Shaping a minibinder against the Chloroflexota protein DinB

An arginine stands on one of the helices of the damage-inducible protein DinB from Chloroflexota, its long side chain offering both a greasy stem and a charged tip. Beside it run an extended loop and another helix bearing glutamates. This site was the target of a 63-residue helical minibinder. Every structure and every effect on binding described here was predicted by computer, and none was measured.

The target's sequence: MTAPDTLTTLLRHHVWANTKLIAFCTTLSDEQLDSTAIGTFGSIRQTLQHMVTSERSYFSRISTGLSPVRARDMPLLTIAEMVESAQITGAGLLEWADKLQPGEAVPIDWDGEIRQVPKAILYTQALDHAAEHRTQVRAIITGLGIEPPSLDGWDFFEKSA

The starting binder: MATKEELKEAIQTAFYKPDEEAQDEIIELAKELGIEDPDKFVYYVGLADIKDAEELIKKFLGD

A model of the two together, with the target as the first chain:
């Protein structure tokens, strides 16, 4: 494919927005990273780690059809390691988007029932899940009196032009 | 004594069958090779195409 289609453009924004926000959070103190707000998932730190670990699972399902190998105990990631995680899985989502065939699905076990889940739904979940949590993190940052980074499609267009 | 090749092979096997036995083998081989944080190592194993296993092993051993 010589020009980006819509999915590729959405994924490029997704990777850029995640990377920009997580990298911004490297400037926050531990106290700021542990801040919460009513109606959000958890602290900035907890929400960022949830974002990158969830994408790890979505990407593994897309690329292998299986959950990723699991650590015995989920490690505590530094914010820098979360940036690395997001960049790796983001690049993978982009690479596999070029390989996506119409109607491709993967089996997912739901309480002993195998369901065929379209890869399109996994991409949808990856984009939607991250957008929701990025908004929650930005809200907590705002509550700290800090201006969060702009992550919208217009800023993405200006950066990529 | 664990070798880098044994760990690489265990990673490749787990890529196609990520059950508890495969995950435990990776952790034990990583420990024997001196990887300080095996759970973090496994986190990174699950991020990418496993064809890069050799580079990942080098990263965590400091080579």
């Amino acid at each position: 494919m010589t020009a980006p289609d819509t999915l590729t453009t959405l994924l490029r924004h997704h990777v850029w927005a995640n990377t920009k926000l997580i990298a911004f959070c490297t400037t926050l103190s531990d106290e700021q990273l542990d801040s919460t707000a009513i109606g959000t998932f958890g602290s900035i730190r907890q929400t960022l780690q949830h974002m990158v670990t969830s994408e790890r699972s979505y990407f593994s399902r897309i690329s292998t059809g299986l959950s990723p190998v699991r650590a015995r105990d989920m490690p505590l990631l530094t914010i820098a390691e979360m940036v690395e995680s997001a960049q790796i899985t983001g690049a993978g989502l982009l690479e596999w988007a070029d390989k996506l065939q119409p109607g491709e699905a993967v089996p997912i076990d739901w309480d002993g029932e195998i369901r065929q889940v379209p890869k399109a739904i996994l991409y949808t979940q990856a984009l939607d899940h991250a957008a929701e949590h990025r908004t929650q993190v930005r809200a907590i940052i705002t509550g700290l009196g800090i201006e969060p980074p702009s992550l919208d499609g217009w800023d993405f267009f200006e950066k990529s032009a | 004594m664990a070798t880098k090749e044994e760990l690489k092979e265990a990673i490749q096997t787990a890529f196609y069958k990520p059950d508890e036995e495969a995950q435990d083998e990776i952790i034990e081989l990583a420990k024997e090779l001196g990887i300080e944080d095996p759970d973090k190592f496994v986190y990174y194993v699950g991020l990418a195409d496993i064809k890069d296993a050799e580079e990942l092993i080098k990263k965590f051993l400091g080579d």

In the starting model, the binder's third helix lay across that arginine, the target's R56. Binder residues Y43 and L47 rested against it, while K40 and Y44 reached the target's E81 and E84. The second helix faced the target's loop from V69 to R72, and the fourth contributed a salt bridge from K59 to E84. All changes below were made in the binder, and each mutant was built on, and compared with, the best design so far.

The first mutant, A14→L/F15→M/Y43→T, was expected to be a much weaker binder. The model could not place it reliably. Y43 had nestled among the target's T53, R56, M74, P75 and L77 and hydrogen-bonded to S85, and threonine is probably too short to fill that space. However, the changes at A14, near the target's V69, and F15, against its T64, may also have mattered.

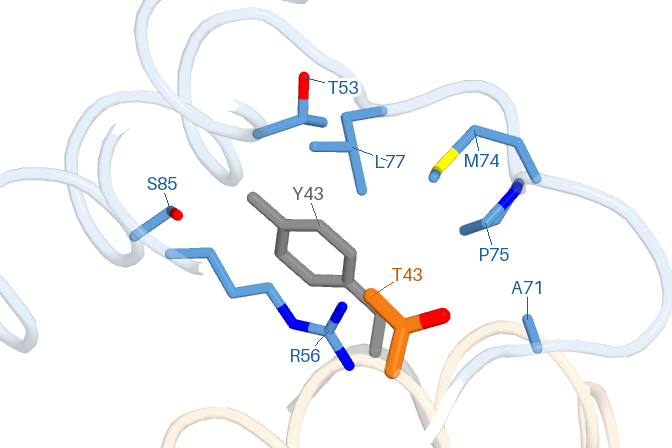
Y43→T laid onto the earlier pose near R56, M74, P75 and S85, with the old side chain gray, the new one orange and target residues blue. Dashes in these pictures mark polar contacts in a single prediction; the discussion ignores those that don't recur across predictions.

K40→R/L47→F also gave a much weaker predicted binder, with no dependable pose. K40 had touched the target's P75 and paired with E81, while L47 had fitted against R56, S85 and I88. Arginine keeps the charge and phenylalanine the hydrophobicity, but both are bulkier, so crowding was a possible cause.

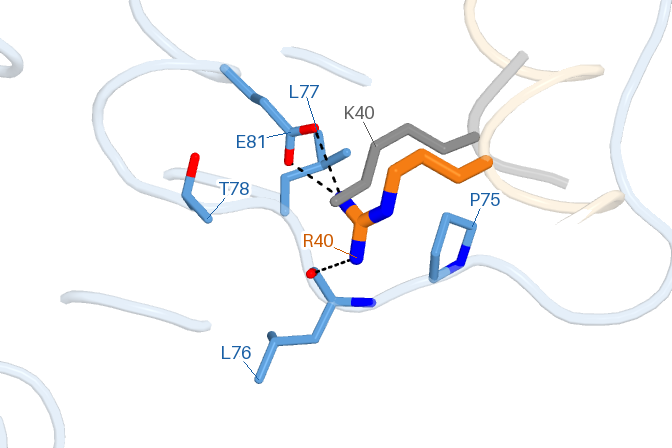
K40→R beside the target's P75, L76, L77 and E81.

With Y44→F alone, the expectation was a weaker binder. Removing the hydroxyl ended a hydrogen bond to the target's E84, although the ring now leaned on E81 and E84. Elsewhere, K40 gained contact with the target's L77, but P18 left V69, and D39 lost its hold on A71 and the backbone of R72. In this setting, the new packing apparently did not repay those losses.

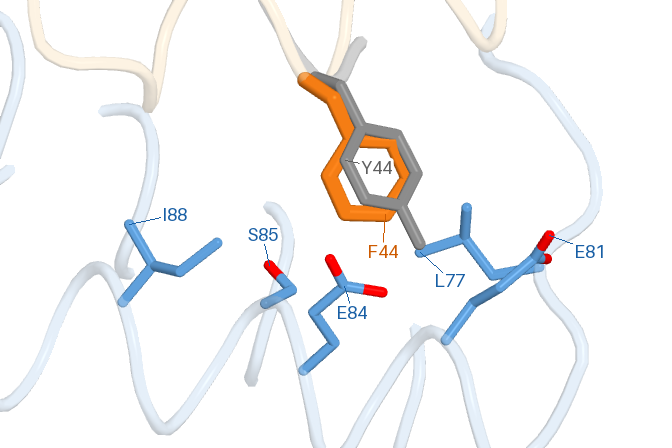
Y44→F near the target's E81 and E84.

Q23→W/L47→V was expected to bind much more weakly, and its position on the target became uncertain. Q23 had lain along the target's V69 and R70, hydrogen-bonding to the R70 backbone, an arrangement a large indole might not reproduce. Valine at 47 has less reach toward the target's I88 and suits a helix less well than leucine. Either change could have been responsible.

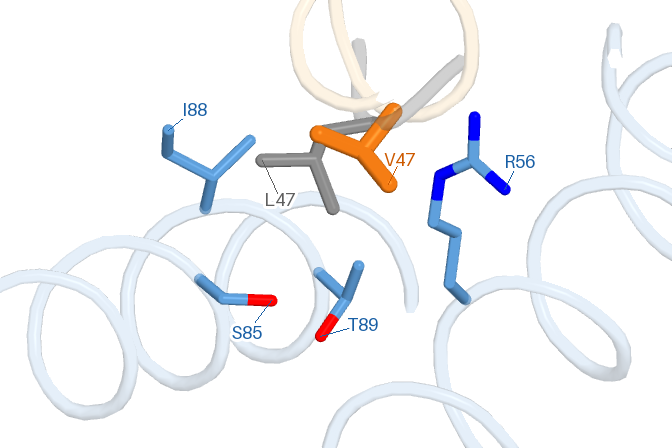
L47→V laid onto the earlier pose, with the target's R56, S85, I88 and T89.

D39→N/K59→R was expected to be a stronger binder and became the best design so far. D39 had sat close to the target's D73, one negative charge beside another. Neutral asparagine still touched A71 and D73 without that repulsion, though it gave up hydrogen bonds to the loop backbone. R59 kept the salt bridge to the target's E84. Meanwhile, the binder's K40 reached L77, and its K31 no longer sat near the like-charged R72. Relief of repulsion was a plausible explanation, but the two changes were not tested separately.

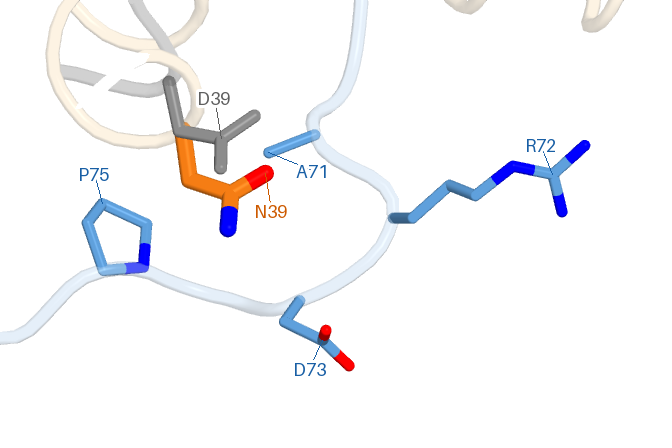
D39→N beside the target's A71, R72, D73 and P75.

On this new background, K40→R by itself made for a weaker predicted binder. Both side chains formed a salt bridge with the target's E81 and a hydrogen bond to the L76 backbone, but arginine rested on P75 where lysine had rested on L77. New contacts from N39 to the target's R72 backbone and from Y43 to T53 did not compensate. The slimmer lysine seemed to fit this spot better, so charge alone was not enough.

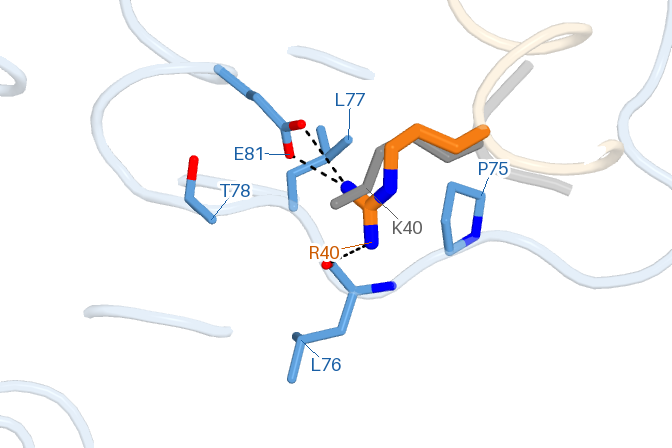
K40→R with the target's P75, L76, L77 and E81.

For Q23→D/G46→D, a much weaker binder was expected. The new contacts looked attractive: D23 stayed against the target's V69 and R70 and hydrogen-bonded to the R70 backbone, while D46 touched P68 and formed a salt bridge with R56. Yet F15 lost the target's T64, N39 lost D73 and V42 lost V69. Glycine had left room near R56, P68 and V69, and filling it may have pushed neighbouring residues off the surface.

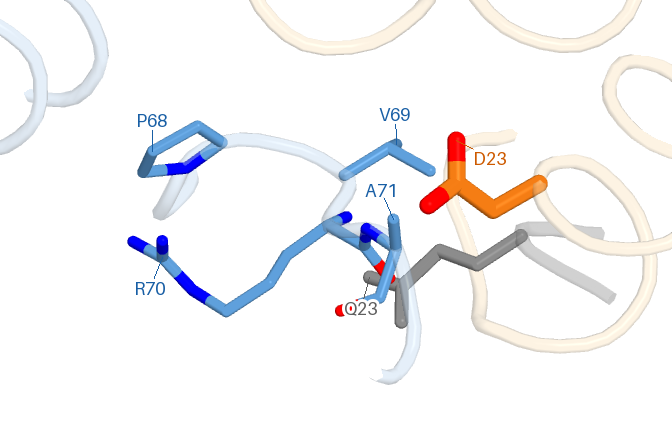
Q23→D next to the target's P68, V69, R70 and A71.

The mutant F15→Y/Y43→F moved a hydroxyl from one ring to another and was expected to be a much weaker binder. Y15 touched the target's T64 just as phenylalanine had. F43 kept much of its packing, but lost the hydrogen bond to the target's S85 and the contact with M74, and N39 slipped off D73. This suggested that the Y43 hydroxyl helped seat the ring, although a cost from Y15 could not be excluded.

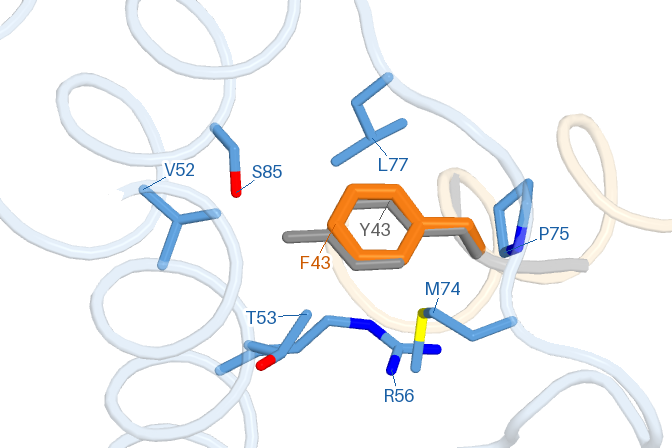
Y43→F among the target's R56, M74, P75, L77 and S85.

Much weaker binding was also predicted for D24→E/Y44→A/G46→A, which settled into no reliable pose. Alanine at 44 removed the ring that had lain against and hydrogen-bonded to the target's E84, and alanine at 46 added a methyl group in the gap by R56. Glutamate kept the charge with which D24 had paired with the target's R72, but lengthened its reach. The individual effects could not be separated.

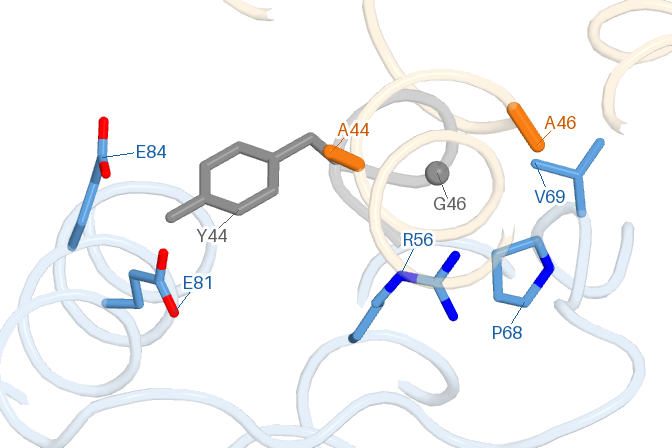
Y44→A/G46→A laid onto the earlier pose, near the target's R56, P68, V69, E81 and E84.

N39→E/L47→E was expected to be a far weaker binder, again without a trustworthy placement. It returned a negative charge to the neighbourhood of the target's D73 and put another where leucine had covered R56, S85 and I88. An acid near an arginine can look inviting, but position 47 probably needed a well-fitting hydrophobic side chain more than it needed a charge.

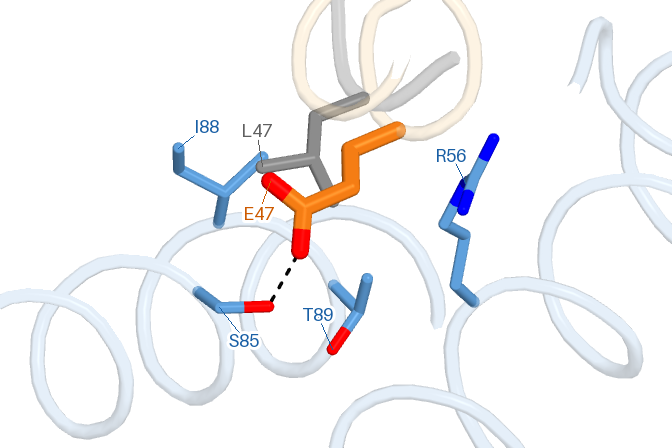
L47→E near the target's R56, S85, I88 and T89.

The single change A22→S yielded a stronger predicted binder and was carried forward. Neither alanine nor serine made lasting contact with the target. In the new model, however, A14 settled against the target's V69 and Q23 regained its hydrogen bond to the R70 backbone, while N39 left D73. Serine may have subtly adjusted how the first two helices met the loop, so any benefit was presumably indirect.

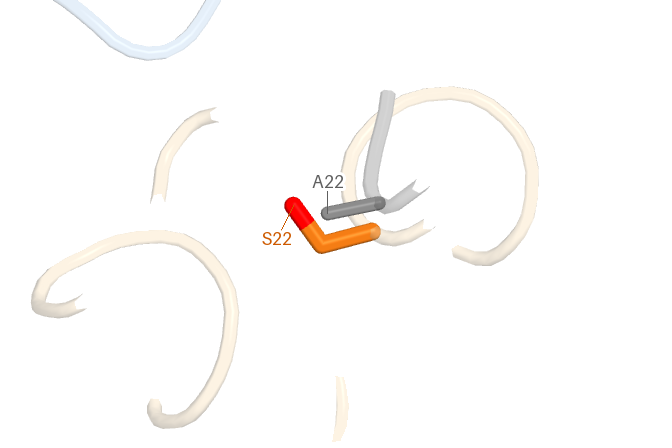
A22→S, with no target residue close enough to be drawn.

E20→V was expected to weaken the binder. In the best design so far, E20 formed a salt bridge with the target's R72, which valine merely grazed. Q23 also lost its contact with V69 and its bond to the R70 backbone, although the backbone of V42 gained a hydrogen bond to R56. The acid probably helped hold the second helix against the loop.

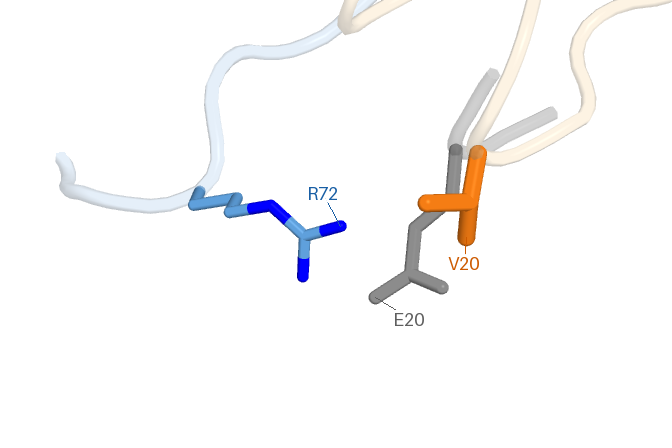
E20→V beside the target's R72.

The combination N39→L/V42→I/R59→K came out as a much weaker binder in the prediction. V42 had fitted against the target's V69, R70 and A71, whereas isoleucine lost that packing and showed only a bond from its backbone to R56. L39 kept the target's P75 but traded A71 for D73, and K59 still paired with E84. The D24 salt bridge to R72 and the K40 contact with L77 disappeared too. Extra bulk at 39 and 42 may have prised the loop away.

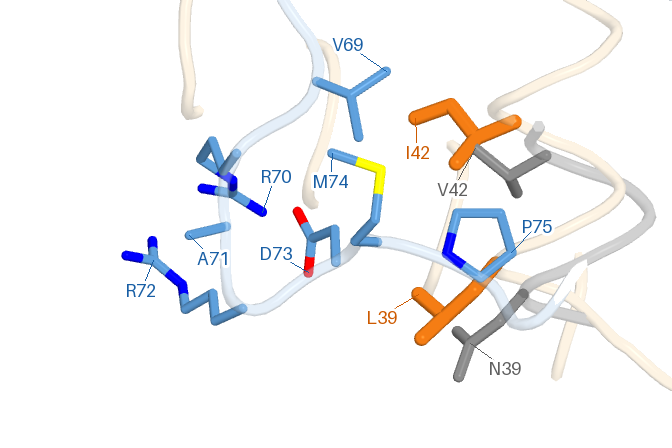
N39→L/V42→I along the target's loop from V69 to P75.

Y43→W/D52→S/R59→K was likewise expected to be a much weaker binder. Tryptophan reached the target's V52 but lost M74 and the hydrogen bonds to S85 and R56. Both Q23 and V42 also came away from the target's V69. The binder's position 52 made no sustained contact either way, and K59 kept its salt bridge, so a poorly seated larger ring was the likeliest, though unproven, explanation.

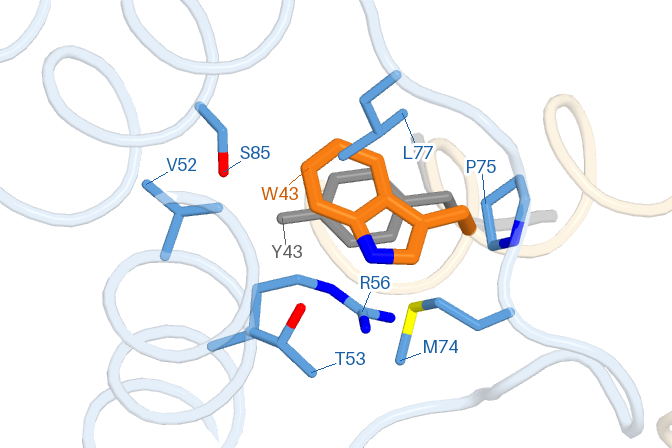
Y43→W among the target's V52, R56, M74, P75 and S85.

With F15→L/Y43→R, the binder was expected to be much weaker and could not be docked convincingly. Leucine offered the target's T64 a smaller surface than phenylalanine had. Arginine at 43 replaced a flat ring with a flexible, positive side chain next to the target's own R56, which may have added repulsion to a loss of packing.

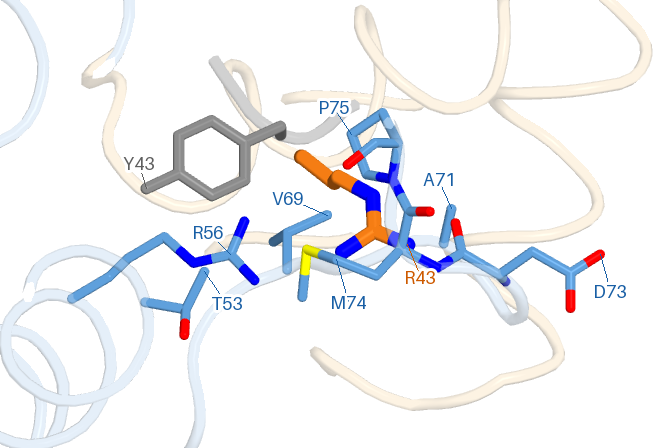
Y43→R laid onto the earlier pose, near the target's R56, M74 and P75.

Y44→F/A48→T/I50→P was expected to be a stronger binder and took over as the best design so far. As before, F44 gave up the hydrogen bond to the target's E84 and lay against E81 and E84. Positions 48 and 50, in the binder loop after the third helix, had no persistent target contact. Since Y44→F alone had been unfavorable in the starting design, the loop changes or those adopted in between probably made the difference. Proline may have stiffened the loop, but the contacts did not explain the gain.

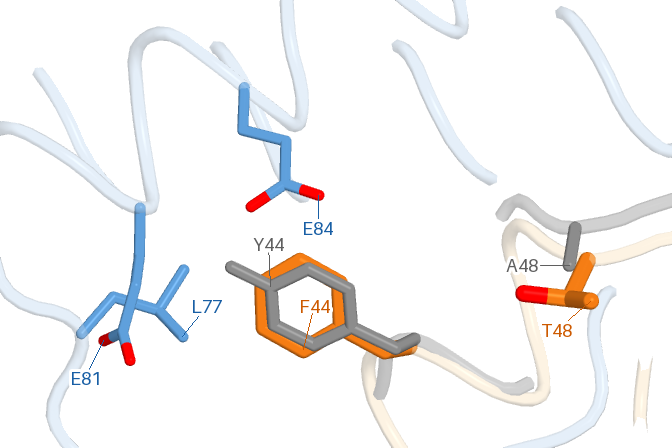
Y44→F/A48→T with the target's L77, E81 and E84.

A much weaker binder was expected from F15→L/K40→I, for which no stable placement emerged. K40 had laid its hydrocarbon stem against the target's P75 and L77 while its amino group engaged E81 and the L76 backbone. Isoleucine can make neither polar interaction, which could account for the result, although F15 was replaced as well.

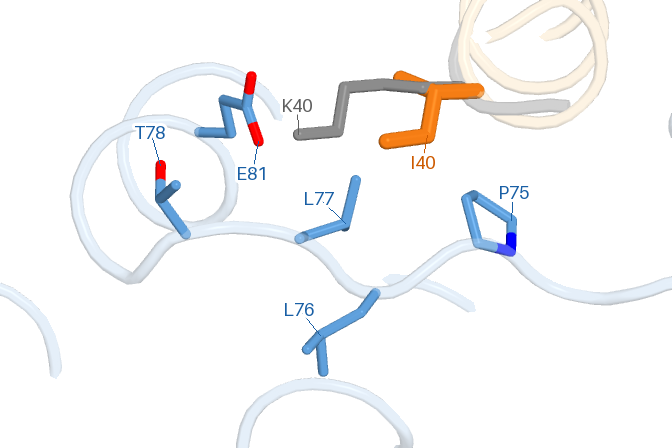
K40→I laid onto the earlier pose, near the target's P75, L76, L77 and E81.

I27→V/Y43→Q was expected to be a much weaker binder too, and its pose was unresolved. I27 only brushed the target's A71, though it may have supported the binder's own fold. Glutamine can form hydrogen bonds, but it lacks the broad ring that Y43 had set among the target's R56, M74, P75 and L77, and this seemed the more serious loss.

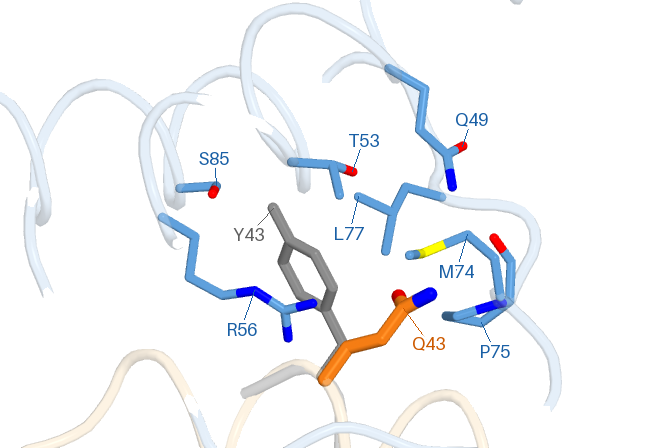
Y43→Q laid onto the earlier pose, among the target's R56, M74, P75, L77 and S85.

The best design overall carried A22→S/D39→N/Y44→F/A48→T/I50→P/K59→R. It was expected to be a much stronger binder than the starting design, and its interface was modelled with confidence.

Its sequence: MATKEELKEAIQTAFYKPDEESQDEIIELAKELGIEDPNKFVYFVGLTDPKDAEELIKRFLGD

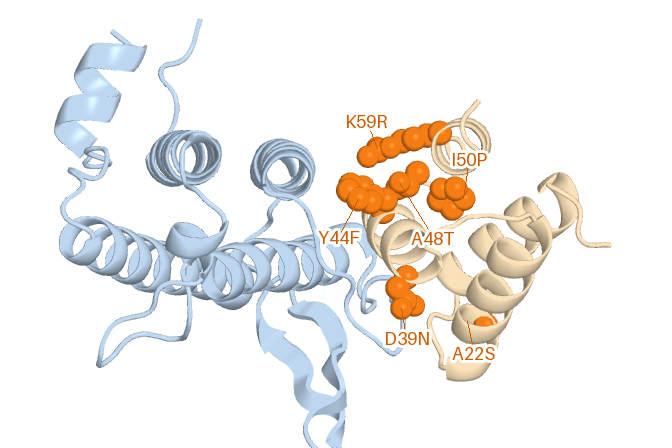
The final complex, with the target pale blue, the binder pale orange and the side chains that differ from the start as orange spheres.

The predictions favored a binder centred on its third helix, with tyrosine at 43 packed between the target's R56 and loop and bonded to S85, and leucine at 47 against I88. Every mutant replacing either was expected to bind much more weakly, although each carried other changes too. Around this core, the models preferred lysine at 40 for the target's E81 and L76 backbone, a compact valine at 42, glycine at 46, an aromatic ring at 44 and a positive residue at 59 facing E84.

Along the target's loop and just before it, the favored design offered acids at 20 and 24 to R72, glutamine at 23 to the R70 backbone, neutral asparagine at 39 and phenylalanine at 15 to T64. The predictions argued against negative charge near the target's D73, extra bulk at 40, 42 or 46, and trading snug packing for a new salt bridge. They also favored small adjustments outside the interface, as at position 22, that left the central contacts intact.